The surface this nanobody covers lies on a RimJ/RimL family protein N-acetyltransferase from Actinomycetes. It spans several strands, a helix and nearby loops, mixing hydrophobic and charged side chains. All structures and binding effects here are computed, not measured.

Target: MSSEAVLRVVEPLRTERLVLRTLTPDDLDDVFAYAGRDDVIRYLPWPKRNRDEVAEHLARRLNTTLAADGDVIVLGIELPPSADDPSGRPRIIGDMTLVLSSVEHRQATIGWVLNPAYESKGYATEAASRVLTLAFDDLGSHRVVAELDPRNTASAALCARLGMRLEAHFVHSEIFKGEWGDLAVYAILDVEWNARNALDG

Starting nanobody: QVQLVESGGGLVQPGGSLRLSCAASGFSLGFYDTYWVRQAPGKGPEWLSHMDDLGSNIKYTDSVKGRFTISRDNAKNTLYLQMNSLKPDDTAVYYCVAQLIFSPRLKYWGQGTQVTVSS

A model of the two together, with the target as the first chain:
Amino acid sequence: MSSEAVLRVVEPLRTERLVLRTLTPDDLDDVFAYAGRDDVIRYLPWPKRNRDEVAEHLARRLNTTLAADGDVIVLGIELPPSADDPSGRPRIIGDMTLVLSSVEHRQATIGWVLNPAYESKGYATEAASRVLTLAFDDLGSHRVVAELDPRNTASAALCARLGMRLEAHFVHSEIFKGEWGDLAVYAILDVEWNARNALDG
Amino acid sequence: QVQLVESGGGLVQPGGSLRLSCAASGFSLGFYDTYWVRQAPGKGPEWLSHMDDLGSNIKYTDSVKGRFTISRDNAKNTLYLQMNSLKPDDTAVYYCVAQLIFSPRLKYWGQGTQVTVSS
């Protein structure tokens, strides 16, 4: 590596209702609550994970730095004590992923997973919007991409709410979990994101 | 920069063994599914094995099952392919491939290492 890090995310990121932060081993119970569910992983590119596998995965997700193509950070979506959670304690309700896809071409990729118990409250849109802001304003991305199975209609709808354009639909591009699967590619440019924020402002 | 570098290829007699290594740099294998792929002269690529990002869900194609074993060393950020009972039909350039689990279109290929099985 011939240059310094492009972005280092050490401080938590805040939204109206959420805190986006690095996951830790203490988050295991909250993360397992969604990562161990068949319905959550149905359209994700990995198998259901047992508790030990989730713990190992958390132990490996310490990276806070995006410096080179292929670098990944994962941010837990923390919901502070709220009326939407009867426990009254902070809770990880999902996670966001940001990938530095290309330094040269200023490309990034985002992904997300949300605990189904917290769906339909705007949390995923709020978290993803904050990560788009991070990508465009701090990472300096020109274009941000989300890749998903088009049968995942909730994620496709989220892309639409973020203003992302469906750019490609690849038919039978891979065998996915025992059957032929498609891949949808959504994208948004920095100028499109900035225009949306100006209109909303 | 993400890089994969294979090594350990060479000439071996039928029935022999080789161990290939694939050193990853510029990224952590903890976010990647990994594959070993070979390409014989004049043929298309043959995807030999798959290992998930945790290193636990491993699959092999029928032509190598029982003879080849894949593994990884996360501390060294390195993949391995142990090849036993080699046959002339195993002659090929062998590649390691890393696929990012969050962006399926992003695959990184090594430069390949030649394996030649001949008497």

Numbering runs sequentially along each chain. Every replacement is made in the binder, on the incumbent, the best design so far.

## Step 1: L100H

Problem: Binder L100, in CDR3, rests against target V72 and V99. Assume L100H is introduced. Is binding predicted to drop?

Solution: No, it is predicted to rise, and L100H stays. Histidine still touches target V99 and hydrogen-bonds to the G70 backbone, which leucine's side chain cannot do. That may outweigh losses elsewhere, including binder D53's salt bridge to target R49.

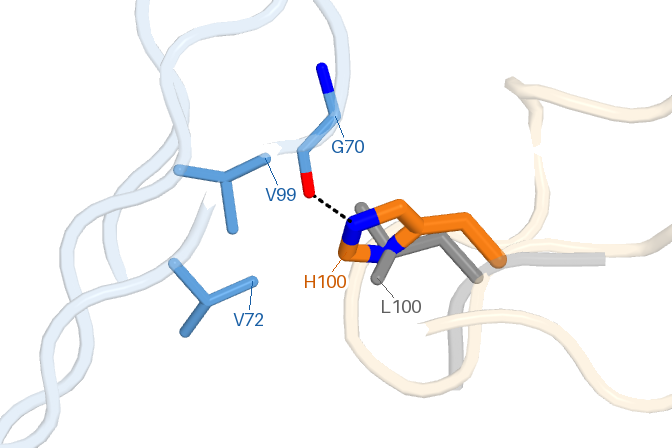
L100H beside target G70, V72 and V99, with the old side chain gray, the new orange and the target blue. These views use one predicted model apiece and draw its polar contacts as dashes; only those that persist from model to model count as bonds in the text.

## Step 2: N57W+L106R

Problem: Binder N57 (CDR2) has no lasting contact, while L106 (CDR3) touches target S101. With N57W+L106R, does the binder hold on any differently?

Solution: Yes, it is predicted to hold better, and both replacements stay. Tryptophan lies against target P47, while arginine reaches D69 and G70 and hydrogen-bonds to the S101 backbone. Binder D53's salt bridge also returns. Either longer side chain could explain the gain.

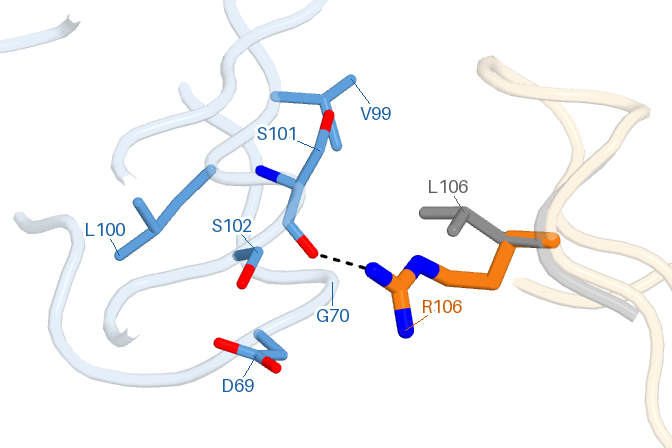
L106R near target D69, G70 and S101.

## Step 3: R106Y

Problem: Binder R106 spans target D69, G70 and S101. After R106Y, is binding more or less avid?

Solution: Less avid, the prediction suggests, so arginine stays. Tyrosine retains only the packing on target S101. A flexible, positive side chain probably suits this acidic loop and exposed backbone better.

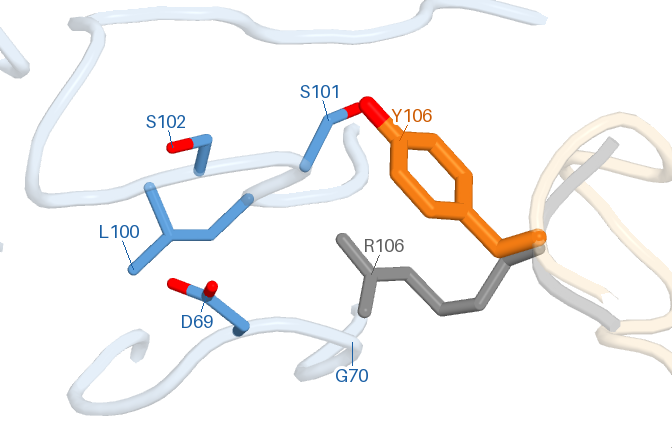
R106Y near target D69, G70 and S101.

## Step 4: S103D+R105S

Problem: In CDR3, binder S103 and the R105 backbone hydrogen-bond to target E147, and R105 also leans on F170 and L183. Does S103D+R105S undermine the incumbent?

Solution: Yes, predicted binding falls sharply, and the pair is discarded. Serine 105 bonds to target E147 but gives up the packing. Aspartate touches target T109 and brings negative charge near E147, so repulsion is plausible, though this step cannot separate the replacements.

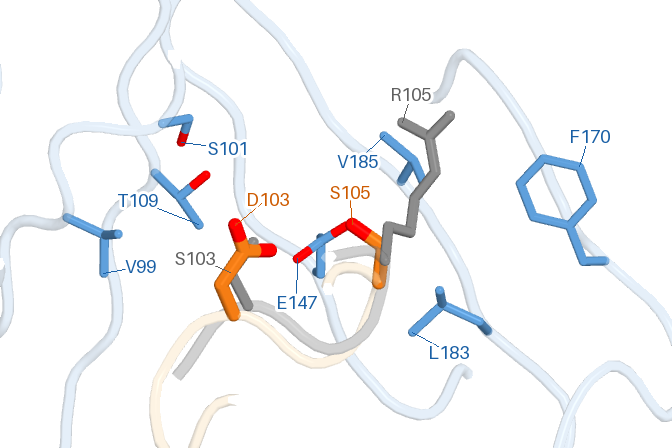
S103D+R105S near target T109, E147 and L183.

## Step 5: L54A+R105D

Problem: Binder L54 (CDR2) sits against the target helix at E56, H57 and R60, while R105 engages E147. Assuming L54A+R105D, is binding predicted to drop?

Solution: Yes, steeply, and the incumbent stands. No reliable pose emerges, so contacts cannot explain the result. Lost helix packing or an acid facing target E147 could each contribute.

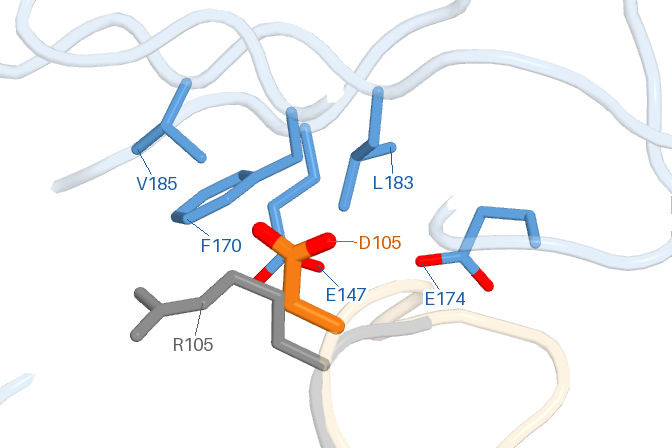
R105D laid onto the earlier design's pose, near target E147, F170 and L183.

## Step 6: F102I+R106H

Problem: Binder F102 (CDR3) nestles among target W46, V72 and T97, while R106 reaches D69, G70 and S101. Does F102I+R106H change the hold?

Solution: Yes, the predicted hold is far weaker, and neither is kept. Isoleucine meets target T97 and V99 but leaves W46 and V72, and histidine only grazes S101. Both may be too short.

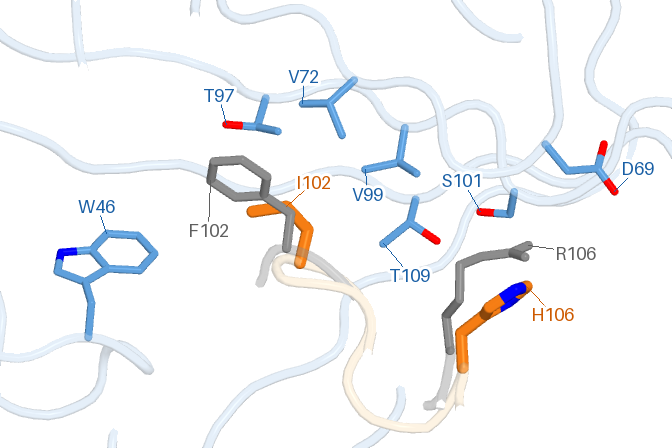
F102I+R106H near target W46, V72, T97 and S101.

## Step 7: R105S

Problem: Binder R105 bonds through its backbone to target E147 and covers F170 and L183. After R105S alone, is binding more or less avid?

Solution: Apparently neither; predicted binding is about level, and the incumbent stands. Serine preserves the backbone bond and adds a side-chain bond to target E147. Arginine's bulk seems dispensable, pointing to S103D as the likely liability in step 4.

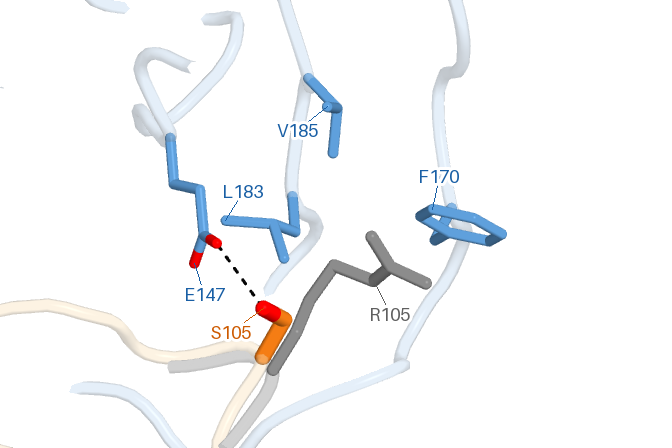
R105S near target E147, F170 and L183.

## Step 8: G30K+R105P

Problem: Binder G30 (CDR1) has no steady partner, while the R105 backbone bonds to target E147. Does G30K+R105P undermine the incumbent?

Solution: Yes, severely in the prediction, and both are dropped. With no dependable pose, the cause is uncertain. Proline lacks a backbone NH to donate to target E147, but replacing glycine could also distort CDR1.

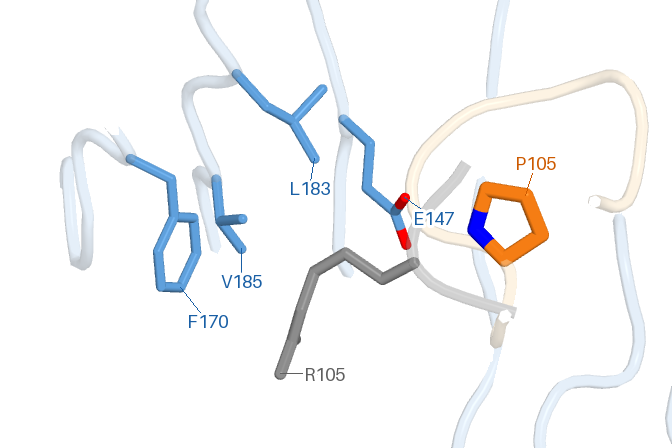
R105P laid onto the earlier design's pose, near target E147, F170 and L183.

## Step 9: F31L+F102Y

Problem: Binder F31 (CDR1) just brushes target R60, while F102 contacts W46, V72 and T97. Assume F31L+F102Y. Is binding predicted to drop?

Solution: No, it is predicted to rise, giving a new incumbent. Tyrosine keeps the ring's packing and adds a hydrogen bond to target R61, while leucine lightly touches G70 and V72. The hydroxyl is an appealing explanation, but it is not tested alone.

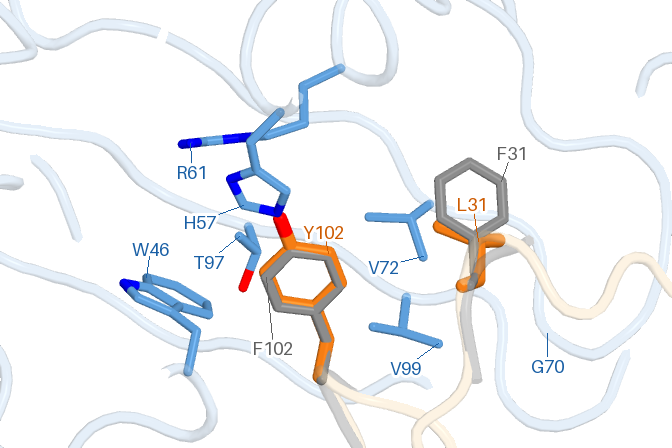
F31L+F102Y near target W46, R61, V72 and T97.

## Step 10: L31T+D53Q

Problem: Binder L31 skims target G70 and V72, and D53 (CDR2) forms a salt bridge with R49. Does L31T+D53Q alter the hold?

Solution: Yes, it is predicted to loosen, so neither stays. Threonine finds no lasting partner, and glutamine trades the salt bridge for a hydrogen bond to target H57. Binder Y35 also loses target I175. Removing an acid from this arginine-rich patch may be costly.

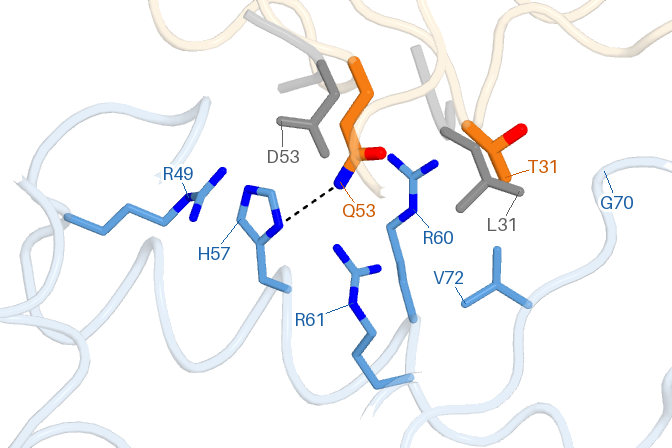
L31T+D53Q near target R49, H57 and V72.

## Step 11: W57Y+S103N

Problem: Binder W57 touches target P47 and K177, and S103 bonds to E147. After W57Y+S103N, is binding more or less avid?

Solution: Much less avid, by prediction, and the incumbent stands. Tyrosine keeps target P47 but misses K177, while asparagine leaves E147 and touches V99. Binder K107 loses its salt bridge to target E174. The smaller ring may matter, but the responsibility cannot be divided.

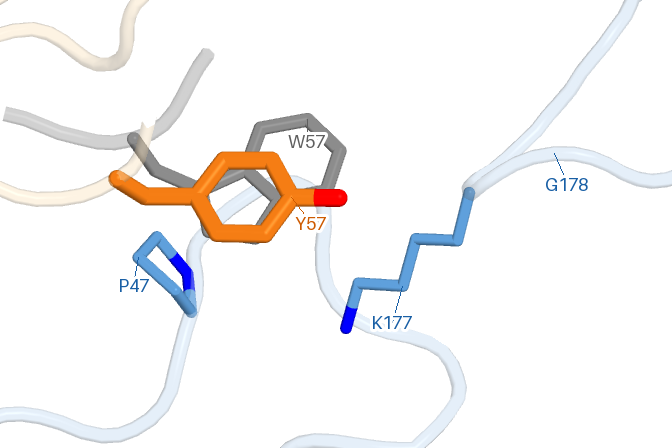
W57Y near target P47, K177 and G178.

## Step 12: W57D+R106S

Problem: Binder W57 spans target P47 and K177, while R106 engages D69, G70 and S101. Does W57D+R106S undermine the incumbent?

Solution: Yes, predicted binding falls, and both are discarded. Aspartate touches only target P47, serine makes no steady contact, and binder Y35 and W47 lose target I175. Short side chains probably cannot span these gaps.

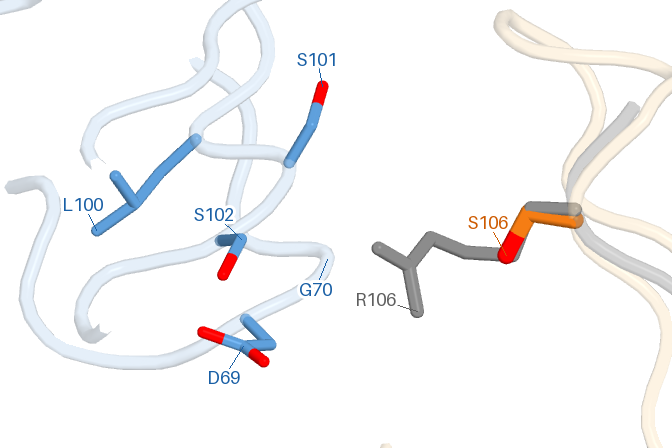
R106S near target D69, G70 and S101.

## Step 13: D33N+I58S+S103Q+R105S

Problem: Binder D33 (CDR1) grazes target P45, I58 (CDR2) has no steady contact, and S103 and R105 bond to E147. Assuming D33N+I58S+S103Q+R105S, is binding predicted to drop?

Solution: No, it is predicted to rise, and all four stay. Asparagine hydrogen-bonds to the target P45 backbone, and serine 58 remains unengaged. Glutamine settles against target V99 and T109, while serine 105 holds E147 through backbone and side chain. Position 103 thus need not bond to E147 here, although no single replacement can claim the gain.

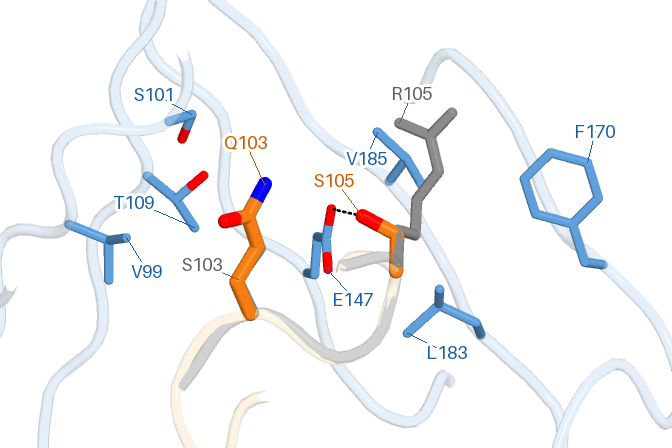
S103Q+R105S near target V99, T109 and E147.

## Step 14: D53A+H100S

Problem: Binder D53 pairs with target R49 and R61, while H100 bonds to the G70 backbone and touches V99. Does D53A+H100S change the hold?

Solution: Yes, the predicted hold weakens, so neither is kept. Both new residues lack steady contacts, and binder D52 loses its salt bridge to target R49. Lost charge pairing and lost reach may both contribute.

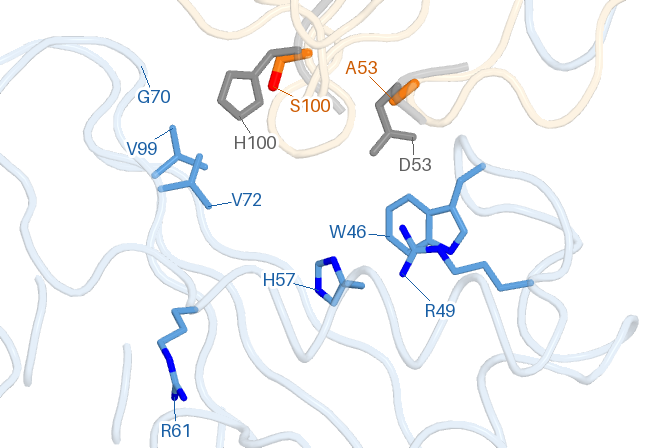
D53A+H100S near target R49, R61, G70 and V99.

## Step 15: T34M+S56T

Problem: Binder T34 (CDR1) has no steady contact, and S56 (CDR2) brushes target E53. After T34M+S56T, is binding more or less avid?

Solution: Apparently neither; predicted binding is about unchanged, and the incumbent stands. Methionine finds no partner and threonine still only brushes target E53, which may explain the indifference.

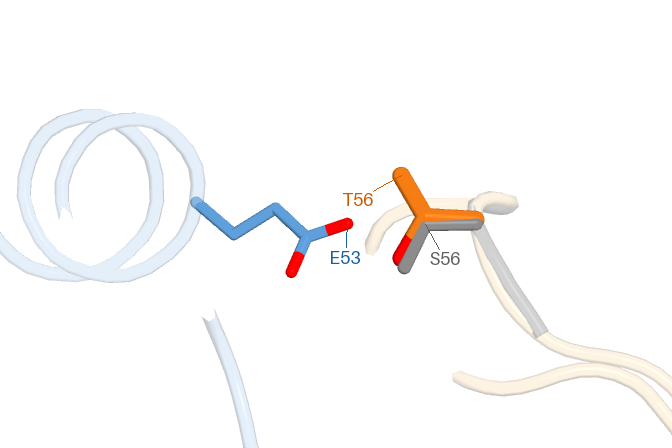
S56T beside target E53.

## What this target wants

The best design comes from step 13 and is predicted to bind far better than the start, with a confidently modelled interface.

Final nanobody: QVQLVESGGGLVQPGGSLRLSCAASGFSLGLYNTYWVRQAPGKGPEWLSHMDDLGSWSKYTDSVKGRFTISRDNAKNTLYLQMNSLKPDDTAVYYCVAQHIYQPSRKYWGQGTQVTVSS

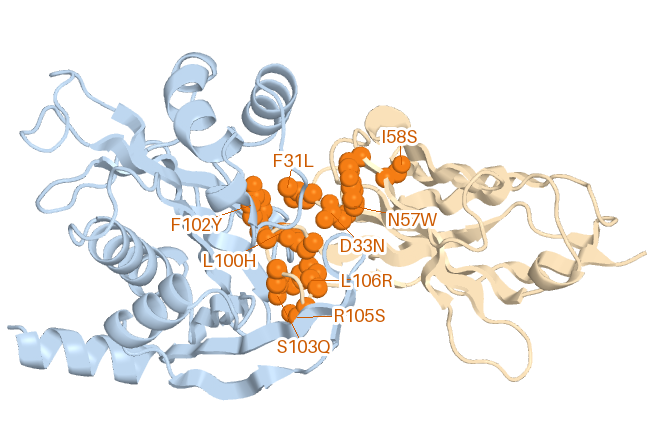
The final complex, target pale blue and binder pale orange, with side chains that differ from the start as orange spheres.

In CDR3, the predictions favor histidine at 100 for the target G70 backbone, tyrosine at 102 among target W46, V72 and R61, and arginine at 106 reaching target D69 and S101. Position 105 accepts arginine or serine, both bonding through their backbone to target E147, and glutamine fits at 103 alongside S105.

In CDR2, they favor aspartate at 53 facing target R49 and R61, leucine at 54 against the helix, and tryptophan at 57 between target P47 and K177. Binder N33 bonds to the target P45 backbone, and binder Y35 and W47 cover target I175.

The predictions argue against acids near target E147, proline at binder 105, neutralizing binder 53, and shrinking binder 54, 57, 100, 102 or 106. Most of this evidence comes from combined replacements, so the advice for any one position remains an inference.